# Fitting a Helical Minibinder to a U32 Family Peptidase

A tryptophan in a loop between two helices marked the binding site on the target, a U32 family peptidase sequence from Syntrophothermus, possibly a single domain. The binder was a 74-residue miniprotein. All structures and effects on binding described here were computed, and none was measured.

Target sequence: MVDPGDQVFLRVETQNIDFLNRIVEGWDGLGIVSTLDRDQGLVVIRVTPDTKPELLNVVRFLPFPAEVLEQK

Starting binder: GDEPDEDSKDKKERIRSLRAELEYVQPQVKALERLIEELKKKGDDAAAEELLEKLEFWKKIIILFERLIKREEQ

Modelled complex:
Amino acid sequence: MVDPGDQVFLRVETQNIDFLNRIVEGWDGLGIVSTLDRDQGLVVIRVTPDTKPELLNVVRFLPFPAEVLEQK
Amino acid sequence: GDEPDEDSKDKKERIRSLRAELEYVQPQVKALERLIEELKKKGDDAAAEELLEKLEFWKKIIILFERLIKREEQ
Repeated sequence: MVDPGDQVFLRVETQNIDFLNRIVEGWDGLGIVSTLDRDQGLVVIRVTPDTKPELLNVVRFLPFPAEVLEQK
Repeated sequence: GDEPDEDSKDKKERIRSLRAELEYVQPQVKALERLIEELKKKGDDAAAEELLEKLEFWKKIIILFERLIKREEQ
């Protein structure tokens, strides 16, 4: 069972999902990307407590719009 | 025969996508560099520092993608 605190949920335009994957997976140990719903642009990135702050910083600086979704 | 296989066609598509993504980022890096310089001239060091972090990040993206393209072309 995955702890919600070790995941980051994003919404991006569908054309940028591959771009996002390449950035996150290309940086050593940043996280593991899973596409939840390609048509809606929903992506989850699995992180650790050590990498979560760096990933959120990456999201701030993505060269395309990305919305961090809050858990409910 | 010895016709190019599916991996060779997929490789060319990956290179094309990577180059398109670089072309999207590179002009923005130049614009960001200009903006940082203007902020420093105005004395807004805090804003300039935040954009410097972004610039460093985008330069890392460019380096990453250039390496991915080089690896694919081998």

On the target, Trp27 lay between a helix bearing Phe19, Arg22, Ile23 and Gly26 and another bearing Asn57, Val58, Arg60 and Phe61, followed by a loop containing Leu62 and Pro63. Binder helix 1 faced Phe19, Arg22 and Pro63, while helix 2 spanned the site.

Substitutions always refer to the binder. Each design was built on, and compared with, the best so far, called the current lead.

## Design 1

L18Q, E21D and V25L altered helix 1, and K54Y altered helix 2. Binder Leu18 and Glu21 had met target Arg22, the latter through a salt bridge while also touching Phe19. Binder Val25 had rested on target Pro63, and Lys54 on target Phe61.

Predicted affinity fell sharply. No reliable binding arrangement emerged, so contacts could not explain the loss.

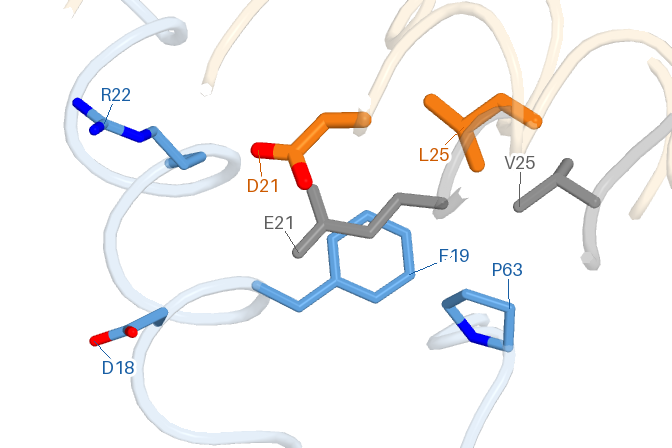
E21D and V25L near target Phe19, Arg22 and Pro63, with old side chains gray, new ones orange and target residues blue. In every panel, a dashed line is a polar contact in that particular model; the description keeps to bonds found in a majority of the models.

## Design 2

L18Y and F65Y introduced tyrosines. Binder Leu18 had leaned on target Arg22, and Phe65 had covered target Phe19, Arg22 and Ile23.

The calculation strongly disfavored the pair, and the binder's placement was uncertain. A bulky ring at position 18 may have fitted poorly, but neither substitution was tested alone.

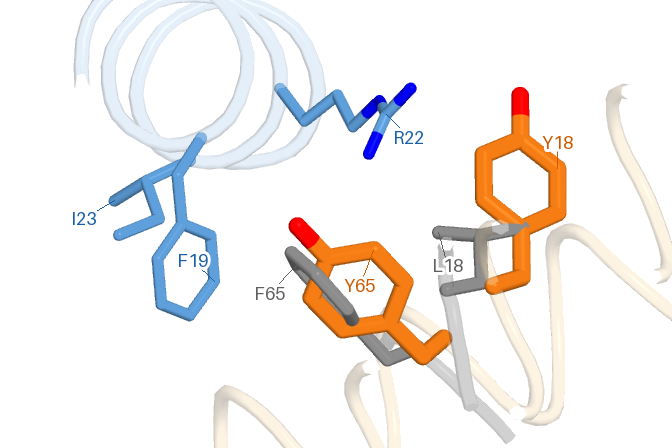
F65Y and L18Y beside target Phe19, Arg22 and Ile23.

## Design 3

E21A removed the binder's carboxylate partner for target Arg22. I61V shortened a helix 2 side chain that had touched target Ile23, Trp27 and Pro63.

The design ranked worse, again without a dependable model of the complex. Lost charge pairing and reduced hydrophobic contact were both plausible causes.

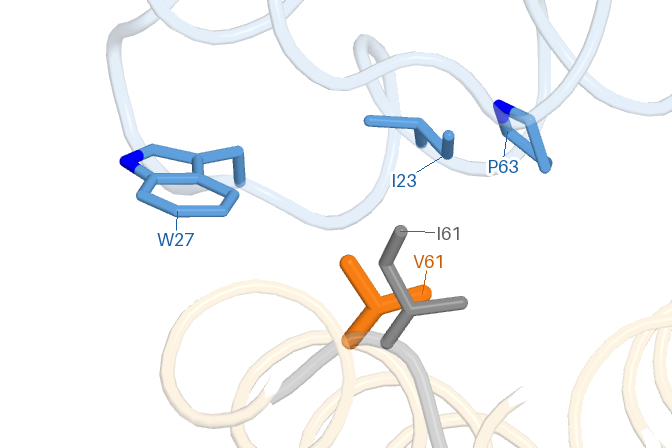
I61V among target Ile23, Trp27 and Pro63.

## Design 4

This design combined S17D, E21D, E53Q and L64I. Binder Ser17 had only grazed target Arg22, with which Glu21 paired. Binder Glu53 had lain against target Phe61, and Leu64 against target Gly26.

Predicted affinity rose, and all four substitutions passed into the current lead. Binder Asp17 and Asp21 both formed salt bridges with target Arg22, Gln53 stayed on target Phe61, and Ile64 reached target Trp27 as well as Gly26. The added charge pairing or the wider nonpolar contact could have accounted for the gain.

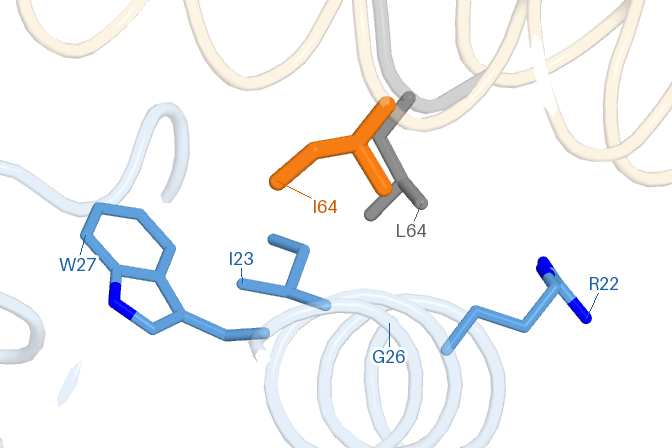
L64I near target Ile23, Gly26 and Trp27.

## Design 5

E50D, F57V and F65Y all lay in helix 2. Binder Glu50 had paired with target Arg60, Phe57 had contacted target Trp27, Val58 and Phe61, and Phe65 had lain over the target's Phe19 helix.

Together they were predicted to stabilize the complex greatly, and this became the current lead. Binder Asp50 kept its salt bridge and added contact with target Phe61. Binder Val57 retained the larger ring's partners, Tyr65 touched target Phe19 and Arg22, and Leu68 now reached that arginine.

The smaller valine may have let the helix settle more comfortably. The gain came even though binder Asp17 and Asp21 lost their salt bridges and Tyr24 left target Phe19. F65Y had also appeared in Design 2, a reminder that a group's outcome need not apply to each member.

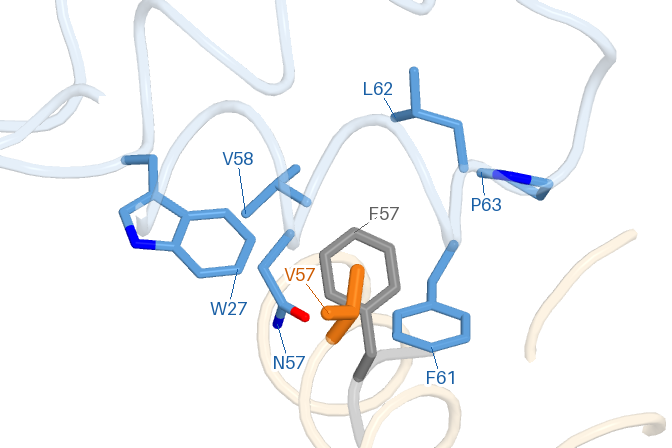
F57V facing target Trp27, Val58 and Phe61.

## Design 6

V25A and V57T replaced two binder valines, the first on target Pro63 and the second against target Trp27, Val58 and Phe61.

The result ranked far worse. Binder Ala25 made no lasting contact, while Thr57 kept the same neighbors. Threonine resembles valine in shape but exchanges a methyl for a hydroxyl, which was probably costly in these nonpolar surroundings. The lost proline contact may also have mattered.

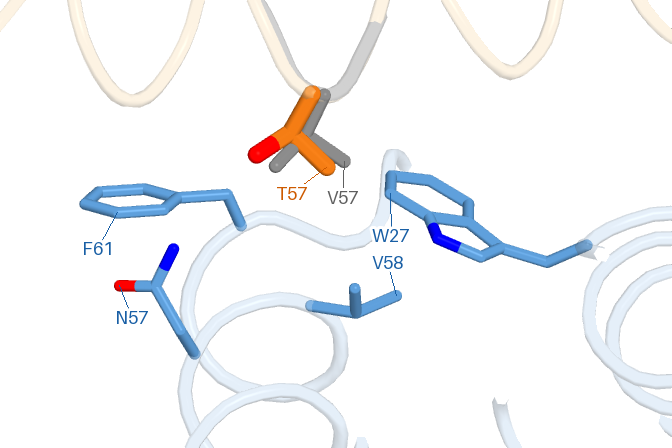
V57T beside target Trp27, Val58 and Phe61.

## Design 7

L18A and D21A trimmed binder side chains touching target Arg22 and Phe19, respectively. K54R changed a residue on target Phe61, and L68M another on target Arg22.

A large fall in predicted affinity followed. Binder Ala18 lost its hold on the target, whereas the other replacements kept their partners. Thinner packing along helix 1 was a likely contributor.

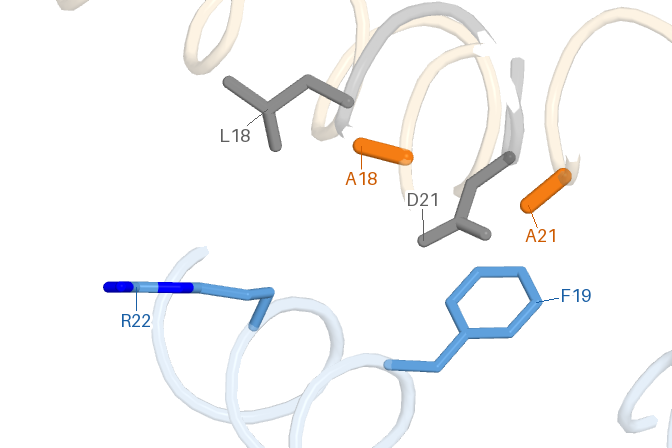
D21A and L18A opposite target Phe19 and Arg22.

## Design 8

V57E put a charge where the binder had met target Trp27, Val58 and Phe61. I64L changed a residue on target Ile23, Gly26 and Trp27, and L68M one on target Arg22.

This combination was heavily disfavored by the calculation. Binder Glu57 hydrogen-bonded to target Asn57 but abandoned Trp27 and Val58. Binder Leu64 kept its contacts, and Met68 moved to target Gly26. Salt bridges to target Arg22 returned, while the one to Arg60 disappeared. As in Design 6, polarity at binder position 57 appeared unsuitable.

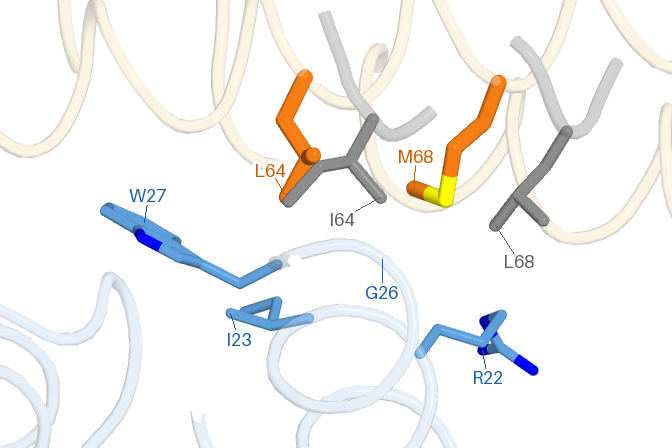
I64L and L68M near target Arg22, Ile23, Gly26 and Trp27.

## Design 9

W58N replaced a binder tryptophan that had hydrogen-bonded to the backbone of target Phe61 and packed against Pro63. L68Y replaced the leucine on target Arg22.

The pair ranked better and was carried into the current lead. Binder Asn58 preserved both interactions with a much smaller side chain, and Tyr68 added hydrogen bonds to the backbone at target Arg22 and Gly26. Binder Val25 gained contact with target Phe19, while Gln28 packed on target Pro63 and bonded to its backbone. Removing the bulky indole may have made room for helix 1, although the tyrosine's new bonds offered another explanation.

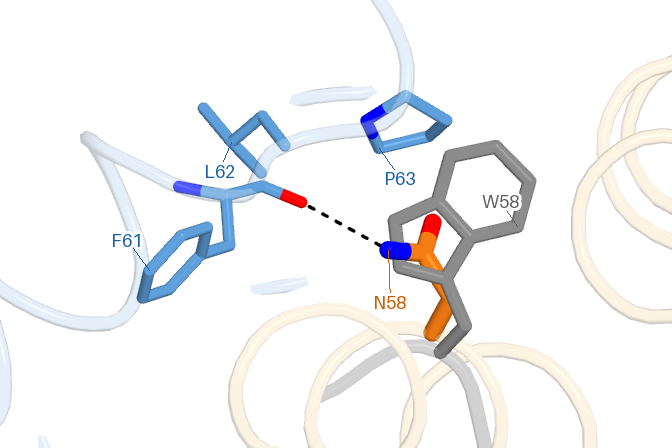
W58N alongside target Phe61, Leu62 and Pro63.

## Design 10

The substitutions were Q28H, K60G, I61V and Y68E. Binder Gln28 and Tyr68 had bonded to the target backbone, Lys60 had lain on target Trp27, and Ile61 had bridged target Ile23 and Pro63.

They were predicted to destabilize the complex severely. Binder His28 and Gly60 scarcely reached the target, and Val61 lost target Pro63. Binder Glu68 gained a salt bridge to target Arg22, which apparently could not offset the lost packing and backbone bonds. Glycine may also have weakened the helix.

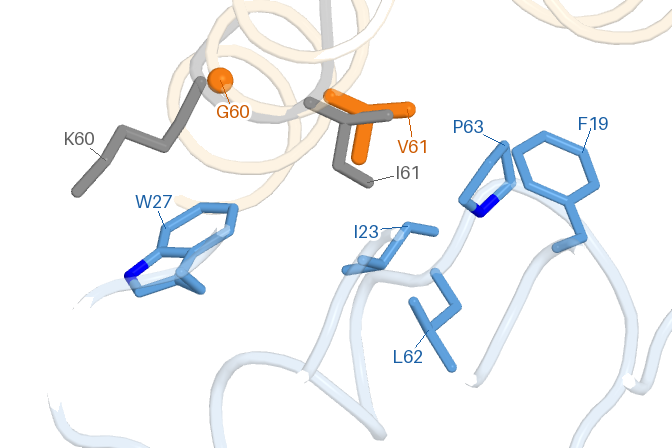
I61V and K60G near target Ile23, Trp27 and Pro63.

## Design 11

D21G and Y24D changed binder residues on target Phe19. In the current lead, Asp21 also paired with target Arg22, and Tyr24 bonded to the target's Pro63 backbone. I61H and I64N replaced isoleucines that together covered target Ile23, Gly26, Trp27 and Pro63.

Predicted affinity dropped steeply, and the binder could not be placed with confidence. Polar groups probably matched this hydrophobic surface poorly, though no structure could support that reading.

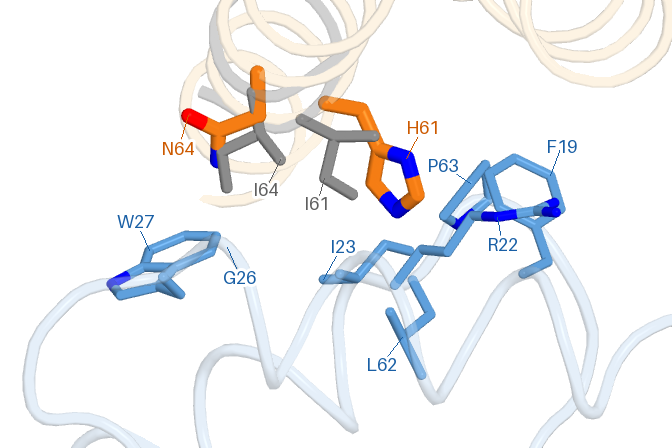
I61H and I64N, overlaid on the current lead's pose, near target Ile23, Gly26, Trp27 and Pro63.

## Design 12

Y24H and Y68W exchanged the binder tyrosines bonded to the target backbone, at Pro63 and at Arg22 and Gly26, respectively. D50I removed the partner of target Arg60.

The ranking was essentially unchanged, and the current lead stayed. Binder His24 touched only target Phe19, Ile50 kept Phe61 without the salt bridge, and Trp68 retained its packing and backbone bond at target Arg22. The lost interactions seemed dispensable, unless the substitutions offset one another.

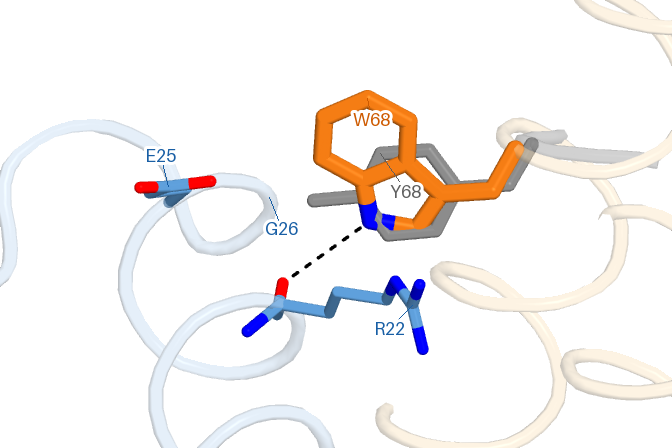
Y68W next to target Arg22, Glu25 and Gly26.

## Design 13

D21E lengthened the binder's acid facing target Phe19 and Arg22. I61L moved the branch point of the side chain on target Ile23 and Pro63.

These conservative substitutions ranked far worse. Binder Leu61 added contact with target Trp27, but the binder shifted. Its Glu21 formed no salt bridge, and its Leu18, Tyr24 and Val25 each lost an interaction. Leucine's different shape may have displaced helix 1, though D21E could have shared responsibility.

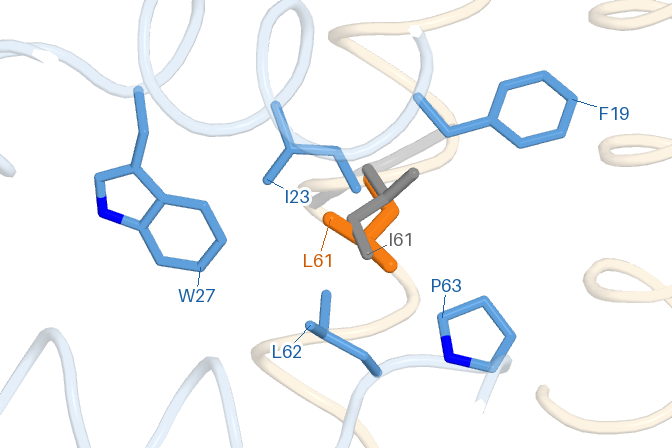
I61L amid target Ile23, Trp27 and Pro63.

## Design 14

D50N neutralized the binder's partner for target Arg60. K54E and K60Y replaced binder lysines lying on target Phe61 and Trp27, respectively.

Predicted affinity held about level, leaving the current lead in place. Binder Asn50 hydrogen-bonded to target Arg60, while Glu54 and Tyr60 kept the lysines' aromatic partners. Those positions probably contributed more through packing than through charge.

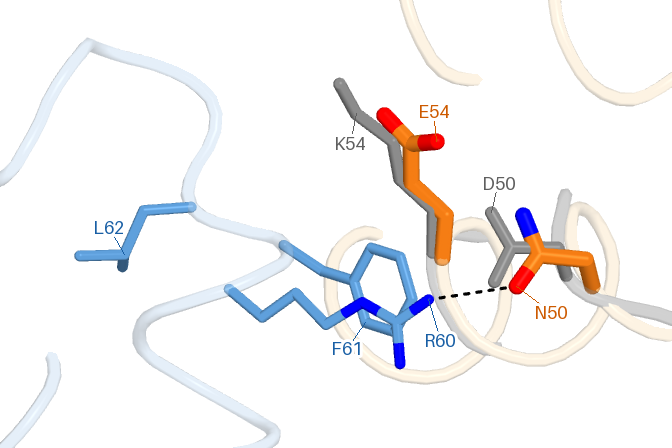
D50N and K54E near target Arg60 and Phe61.

## Design 15

Q28W, N58R and Y68T each replaced a binder residue bonded to the target backbone: at Pro63, at Phe61, and at Arg22 and Gly26, respectively.

The calculation disfavored them by a wide margin. Binder Arg58 bonded to the backbone of both target Phe61 and Leu62, but Trp28 and Thr68 made no persistent contact. Releasing those two points of attachment probably outweighed the added bond.

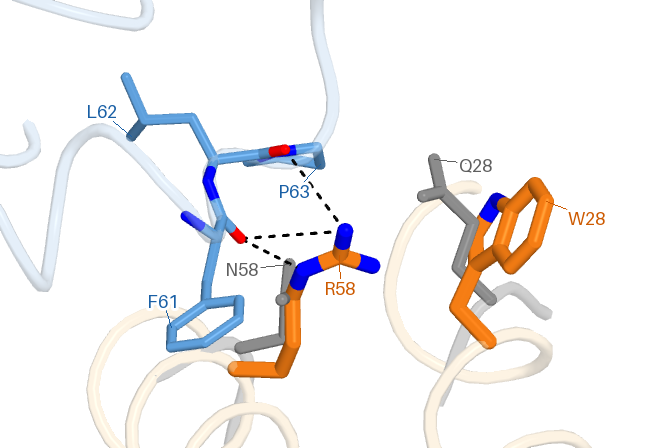
N58R and Q28W by target Phe61, Leu62 and Pro63.

## Design 16

V25I, I61M and I64V reshaped hydrophobic side chains. Binder Val25 had touched target Phe19 and Pro63, Ile61 had touched target Ile23 and Pro63, and Ile64 had covered target Gly26 and Trp27.

Considerable destabilization of the complex was predicted. All three positions kept their partners, and binder Met61 also reached target Trp27 and Leu62. Elsewhere, binder Asp50 lost target Phe61, Val57 lost target Trp27, and Tyr65 traded target Phe19 for Ile23. The larger side chains may have disturbed a close fit.

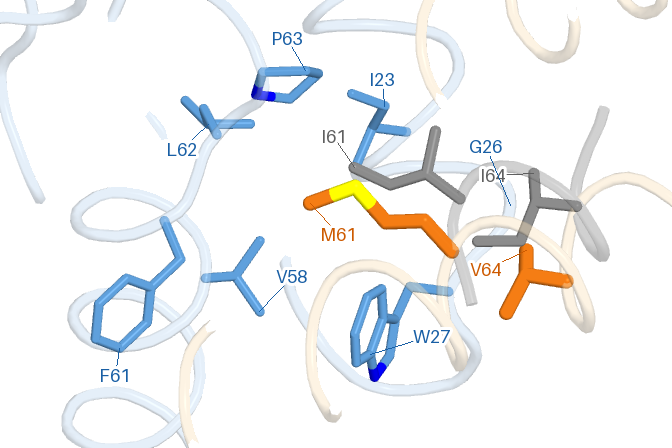
I61M and I64V against target Ile23, Gly26, Trp27, Leu62 and Pro63.

## What the predictions favored

Design 9 was the best overall, ranking far above the start with a confidently modelled interface. It carried S17D, E21D, E50D, E53Q, F57V, W58N, L64I, F65Y and L68Y.

Final binder: GDEPDEDSKDKKERIRDLRADLEYVQPQVKALERLIEELKKKGDDAAAEDLLQKLEVNKKIIIIYERYIKREEQ

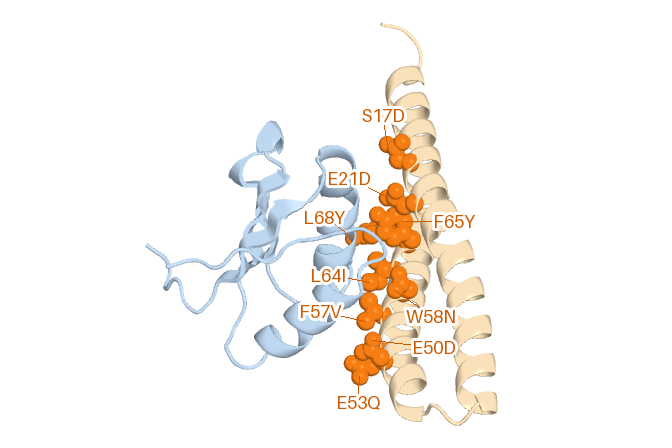
The final complex, with the target pale blue, the binder pale orange and side chains differing from the start as orange spheres.

Because substitutions always came in groups, individual preferences remained inferences. The predictions favored a compact hydrophobic center on the binder: Val57 against target Trp27, Val58 and Phe61, Ile61 between target Ile23 and Pro63, Val25 on target Phe19 and Pro63, and Ile64 over target Gly26 and Trp27. Binder Leu18, Asp21 and Tyr65 completed the cover of target Phe19 and Arg22.

Around that center, they favored side chains able to hydrogen-bond to the target backbone, namely binder Gln28, Asn58 and a large aromatic such as Tyr68. Binder positions 50, 54 and 60 tolerated changes of charge, and extra salt bridges were no guarantee of higher predicted affinity.

The changes to avoid were polar groups in the center, shortening of binder residues 18 or 68, and even modest reshaping at binder positions 25 and 61, where every replacement belonged to a design that ranked worse.